The target is the twin-arginine translocation pathway signal protein from Mesorhizobium.

Target sequence: MMTRRFFGLLAAVAAAFLPSRATSQTTSAPRRLQDDIPVAAQWISSALQSSGYRVDFTPRSISEVERFFREQTKDGEPISGGLISQDVGPRLFALGCYCGEVLRKELGGHWLTDDNDPEGEINAALEVASGVTCWPMQRVMKRLRSSEEDLVAWAEGIRRG

Starting nanobody, numbered sequentially along the chain: QVQLQESGGGLVQPGGSLRLSCIASGRTSSLFLMGWFRQVPGKERTFVSGIDLSDGSTYYVNSVKGRFTISRDRAKNTVYLQMNSLKPEDTAVYYCAAFGGGSFYVYWGQGTQVTVSS

A model of the two together, with the target as the first chain:
Amino acid sequence: MMTRRFFGLLAAVAAAFLPSRATSQTTSAPRRLQDDIPVAAQWISSALQSSGYRVDFTPRSISEVERFFREQTKDGEPISGGLISQDVGPRLFALGCYCGEVLRKELGGHWLTDDNDPEGEINAALEVASGVTCWPMQRVMKRLRSSEEDLVAWAEGIRRG
Amino acid sequence: QVQLQESGGGLVQPGGSLRLSCIASGRTSSLFLMGWFRQVPGKERTFVSGIDLSDGSTYYVNSVKGRFTISRDRAKNTVYLQMNSLKPEDTAVYYCAAFGGGSFYVYWGQGTQVTVSS
Repeated sequence: MMTRRFFGLLAAVAAAFLPSRATSQTTSAPRRLQDDIPVAAQWISSALQSSGYRVDFTPRSISEVERFFREQTKDGEPISGGLISQDVGPRLFALGCYCGEVLRKELGGHWLTDDNDPEGEINAALEVASGVTCWPMQRVMKRLRSSEEDLVAWAEGIRRG
Repeated sequence: QVQLQESGGGLVQPGGSLRLSCIASGRTSSLFLMGWFRQVPGKERTFVSGIDLSDGSTYYVNSVKGRFTISRDRAKNTVYLQMNSLKPEDTAVYYCAAFGGGSFYVYWGQGTQVTVSS
């Protein structure tokens, strides 16, 4: 069910996440999340480009991710039959990876991850070279729920430092 | 755990064809995407093609559109990459990748070498 998958990753902060995720994450390799972030970003870029979004890792492409959310969500939910109507958690993670990678490539900096954190995908942070820290995965989760959480304005805030 | 096993790489001349296969085994029910990345020595892995396991939608990087075709056999948990009209710039190690649904994980195969040389 879309709501439970959505909450399986996104709402895992509160209700369903800790017990289920803890039991499914019995082993990990060091620094796996940092290695997966660029891969997820490349994949979602190609998937969205196949759907007509110009997500080419340029700084302006965050406006295309914003357009994606405007077209693919309604009233804080993914549209039925849309590109994030299934597997919404992993796809939001990948969209956060994309936005973070755009900013990292533009502004410099590095990801802060913890492979021992059962909420590590949600809690991954980007520290840009100016010293500003942001949470791109949490940001795209907020954008899904509300058009008031504009990704372009968010990115401009990070840029101004 | 998911294990991925690639096959089908080799040496071909420009304009030739190869078909790569990737068999997934283990806990495959949570996978939502399978596909292919490639890597040239000294460079990062880059996306080539993928297939959404829920609805069968396919994705391609622009440089391979019209030449490569990804497909799957659900009964065999196998994904194929048919590579036609191969060019020297397609030379790389091709890695099968699978993406898990619950916690984001990328599973990798061992890689298979594709060499396009005249």

Every structure and every effect on binding described here is a computer prediction, not a measurement.

The first candidate is F104→W, in the binder's CDR3, where the phenylalanine rests against target A40, P90 and F93. The prediction is essentially no change in binding. In a shifted pose, tryptophan keeps those contacts, adds target W43 and A94, and hydrogen-bonds to the backbone of P90. This nonpolar patch seems to accept a larger ring without rewarding it, so F104 stays.

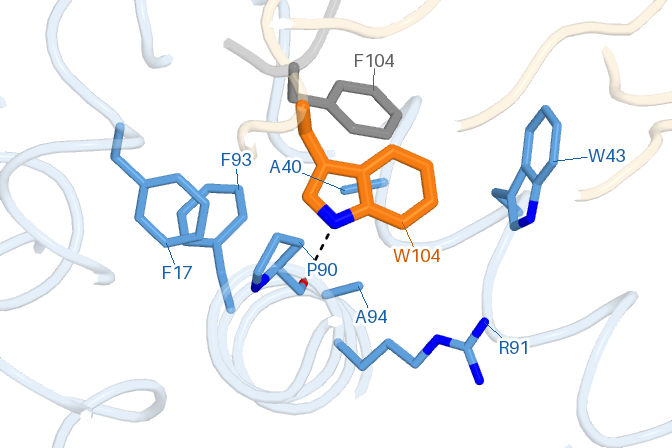
F104→W beside target A40, W43, P90 and F93, with the old side chain gray, the new one orange and target residues blue. Throughout, dashed lines are the polar contacts of just the one model drawn; only those that persist from model to model count as bonds in the text.

G101→S + Y105→R alters two CDR3 positions: the glycine has no steady contact, and the tyrosine lies against target R32. The predicted consequence for complex formation is a large gain. The pose shifts, with S101 grazing target D87 and P90, and R105 grazing target R31 and D36. Such light contacts do not explain the gain, and neither substitution can be credited alone. Both are carried forward.

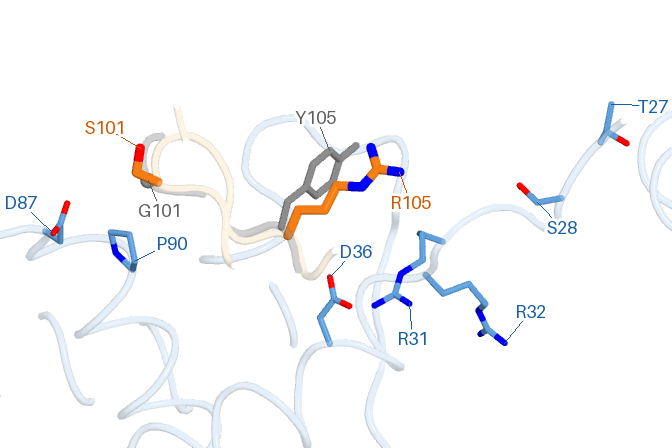
G101→S + Y105→R with target R31, R32, D36, D87 and P90.

The best design so far is next altered by F99→L, at a CDR3 ring that packs against target V39 and W43. Its predicted grip is greatly loosened. Leucine reaches only W43, the pose shifts, and binder F32 loses its own contact with W43. Nonpolar character alone is apparently insufficient here: the breadth of the ring probably matters.

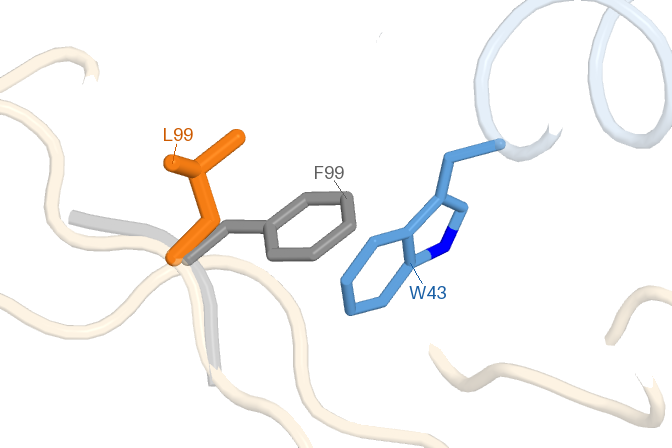
F99→L near target W43, with the earlier binder superimposed on the new pose.

F32→R replaces a CDR1 ring that touches target W43, D87 and P90. Introducing it is expected to lower binding sharply. The complex cannot be modelled with confidence, so no new contacts can be assigned. Arginine might seem a natural partner for D87, but it is probably a poor replacement for a flat, nonpolar face against tryptophan and proline.

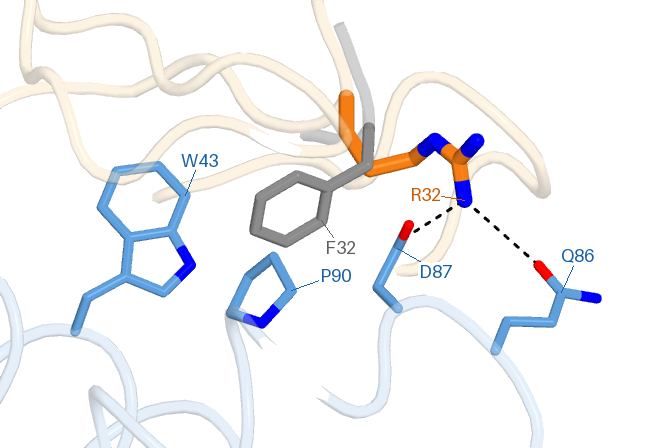
F32→R with target W43, Q86, D87 and P90.

F104→R changes a residue that, in the best design so far, packs against target D36, A40, P90 and F93 and hydrogen-bonds through its backbone to E121. Under this substitution, predicted affinity goes down steeply. The binder adopts a different pose, in which the arginine has no steady partner. A patch that accepts either aromatic ring likely resists burying a charge.

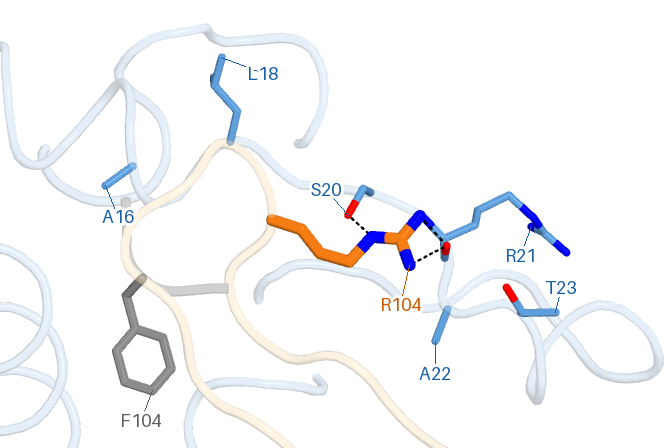
F104→R with target A16, L18, S20 and R21, the earlier binder superimposed on the new pose.

F32→G removes the CDR1 side chain that meets target W43, D87 and P90. This variant's computed affinity is much decreased, and again no reliable pose emerges. Since glycine brings no charge, the two substitutions together suggest that losing the ring is itself costly.

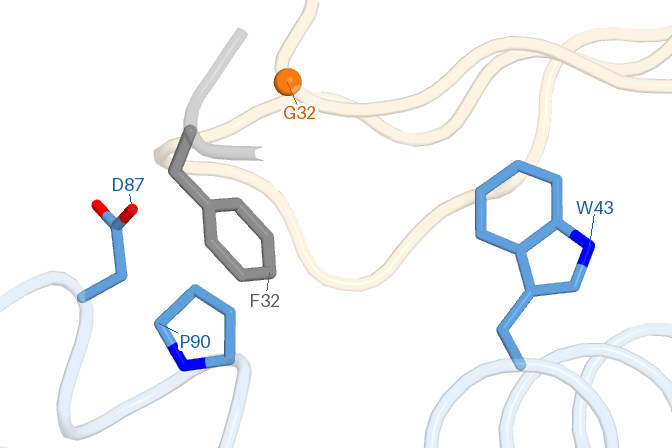
F32→G with target W43, D87 and P90.

F104→N puts a small, neutral amide in place of the ring on target A40, P90 and F93. The result is a far weaker predicted binder. The pose shifts, asparagine only brushes target F17, and binder F32 parts from target W43. Avoiding charge is evidently not enough; the site seems to need a broad nonpolar surface.

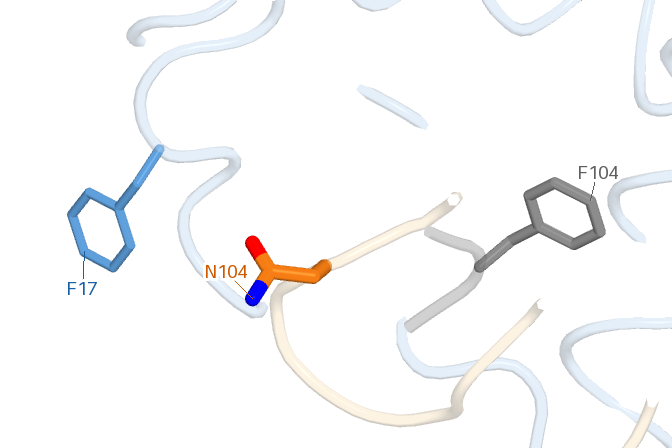
F104→N near target F17, with the earlier binder superimposed on the new pose.

D52→S, in CDR2, replaces an aspartate that forms a salt bridge with target R91 but also sits near the negative charge of target D87. For complex formation, the prediction is a gain. Serine barely reaches D87, while binder S54 switches its hydrogen bond from target Q86 to D87, and binder R105 settles against target R32. Relief of charge repulsion plausibly outweighs the lost salt bridge. S52 joins the best design so far.

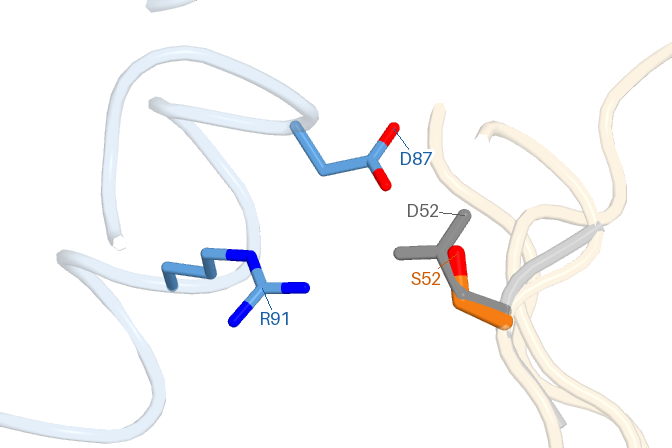
D52→S with target D87 and R91.

The binder is then altered by F99→G, which deletes the ring lying on target V39 and W43. Its modelled hold becomes far looser. Glycine makes no steady contact, the pose shifts, and binder F32 loses target W43, just as it does with leucine at position 99. F99 may therefore both cover the target helix and keep neighboring contacts in register.

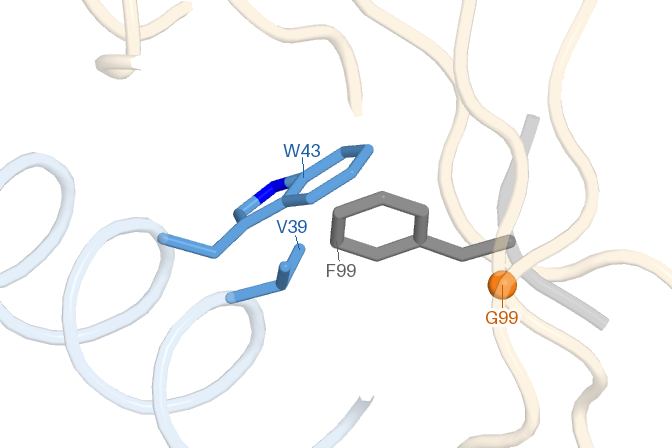
F99→G with target V39 and W43.

S54→Y + G102→W places aromatic rings in CDR2 and CDR3, where the serine hydrogen-bonds to target D87 and the glycine has no steady contact. Introducing the pair is predicted to reduce binding greatly, and the pose is too uncertain to interpret. Crowding, a lost hydrogen bond or altered loop shape could be responsible, and the two substitutions cannot be judged separately.

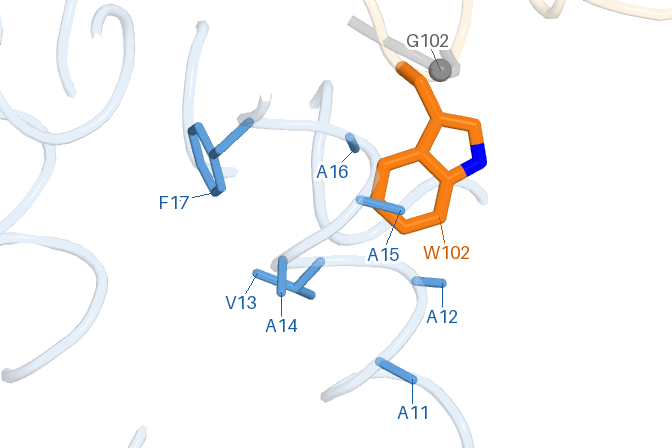
G102→W near target A11 to F17, with the variant superimposed on the earlier design's pose.

D55→R reverses the charge of a CDR2 residue that only skims target Q86. Under this substitution, expected affinity falls a long way. Arginine hydrogen-bonds to target S85 and the backbone of G82, but comes close to the positive target R91. In the shifted pose, binder S54 loses its hydrogen bond to target D87, and binder S103 and F104 lose theirs to target E121. Repulsion and these broken bonds probably cost more than the new bonds return.

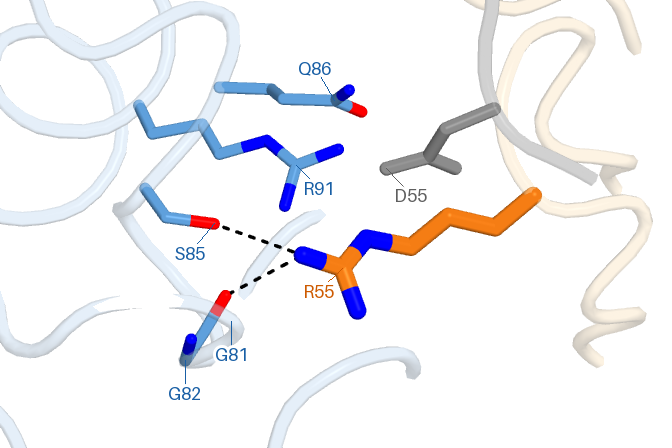
D55→R with target G82, S85, Q86 and R91.

Y59→F removes the hydroxyl from a CDR2 tyrosine that packs against target A47 and hydrogen-bonds to target R91. The variant's predicted affinity is roughly maintained. The ring still meets A47, so the lost hydrogen bond appears to contribute little. Y59 is retained.

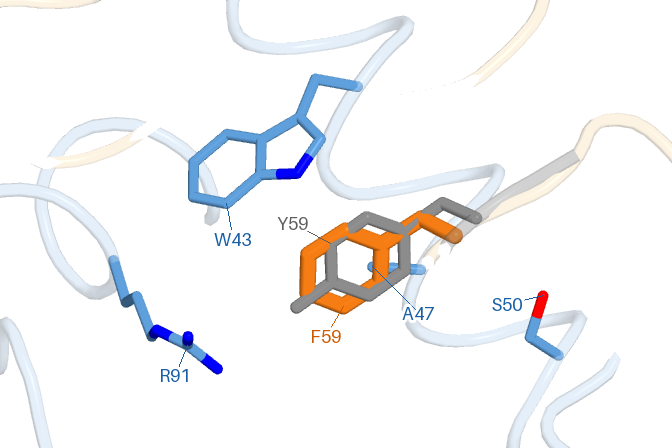
Y59→F with target W43, A47, S50 and R91.

S103→P changes a CDR3 serine that hydrogen-bonds to target E121. The prediction is a better binder. Proline touches E121 only lightly, the pose shifts, and binder R105 leaves target R32, ending both a packing contact and a close approach of like charges. The contacts offer no clear explanation, though proline may stiffen the loop in a shape that suits neighboring F104. P103 is carried forward.

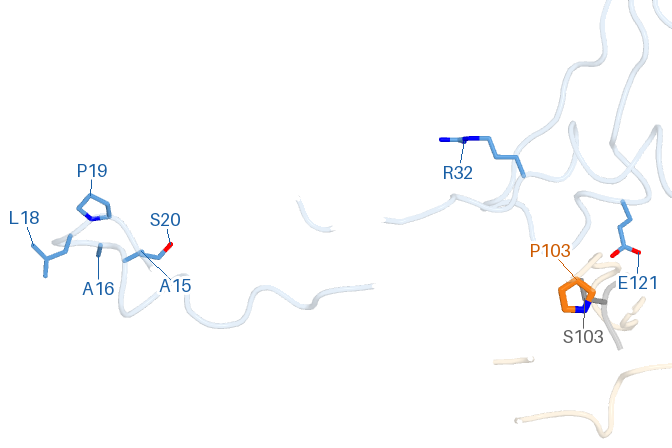
S103→P with target R32 and E121 among the surrounding residues.

F104→S shrinks the residue that now packs against target D36, A40, P90, F93 and E121. The computed consequence for complex formation is a large loss. Serine finds no steady partner, the pose shifts, and binder F99 loses target W43. As with arginine and asparagine, the likely cause is the loss of an aromatic anchor.

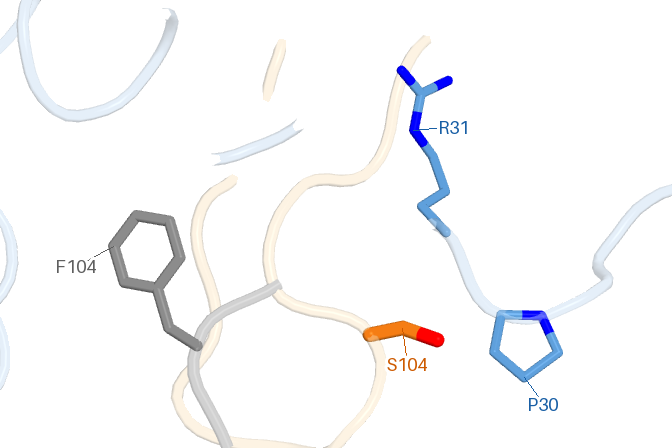
F104→S near target P30 and R31, with the earlier binder superimposed on the new pose.

L33→V shortens a CDR1 side chain that rests on target W43. The predicted grip stays about as it was. Valine still reaches W43 in a shifted pose, suggesting that either aliphatic side chain suffices. L33 remains.

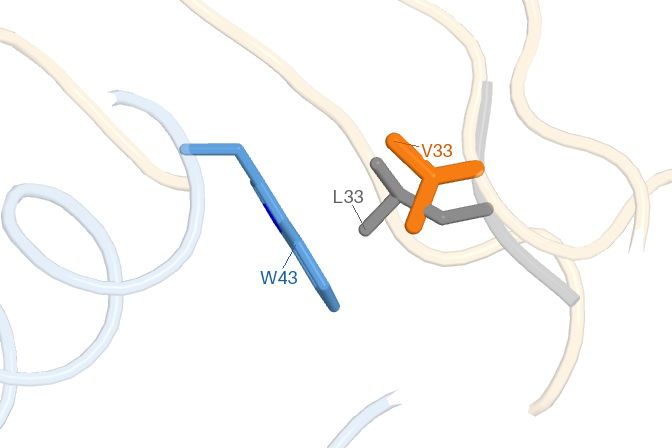
L33→V beside target W43.

The best design overall carries D52→S + G101→S + S103→P + Y105→R. It is predicted to bind far better than the starting nanobody, with a confidently modelled interface.

Final sequence: QVQLQESGGGLVQPGGSLRLSCIASGRTSSLFLMGWFRQVPGKERTFVSGISLSDGSTYYVNSVKGRFTISRDRAKNTVYLQMNSLKPEDTAVYYCAAFGSGPFRVYWGQGTQVTVSS

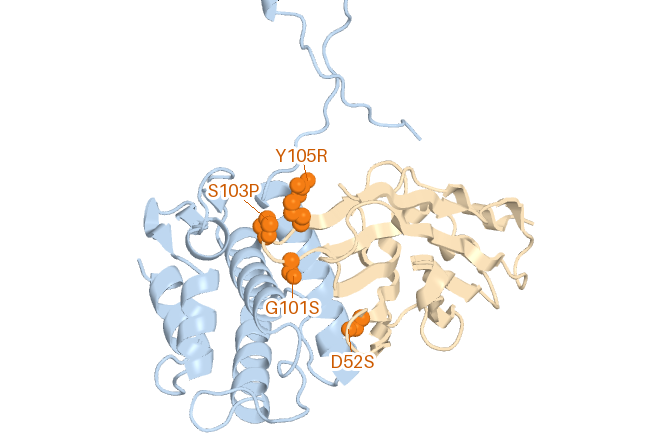
The whole final complex, with the target pale blue, the binder pale orange and side chains that differ from the start as orange spheres.

For this target, the predictions favor aromatic rings at three binder positions: F32 against target W43, D87 and P90, F99 against V39 and W43, and F104 against A40, P90 and F93. Position 104 also accepts tryptophan, but every nonaromatic replacement tried at these three sites is heavily penalized. Binder F37, F47, V106 and W108 add packing along the target helix from D36 to S46, although their importance is untested. Position 33 tolerates leucine or valine, and position 59 tyrosine or phenylalanine.

Near target D87 and R91, the predictions favor a small, neutral serine at binder position 52, with S54 forming a hydrogen bond to D87. In CDR3 they favor proline at 103 and the combination of S101 and R105. They argue against arginine at 55, against the pairing of bulky rings at 54 and 102, and against any new polar contact that comes at the expense of the aromatic core.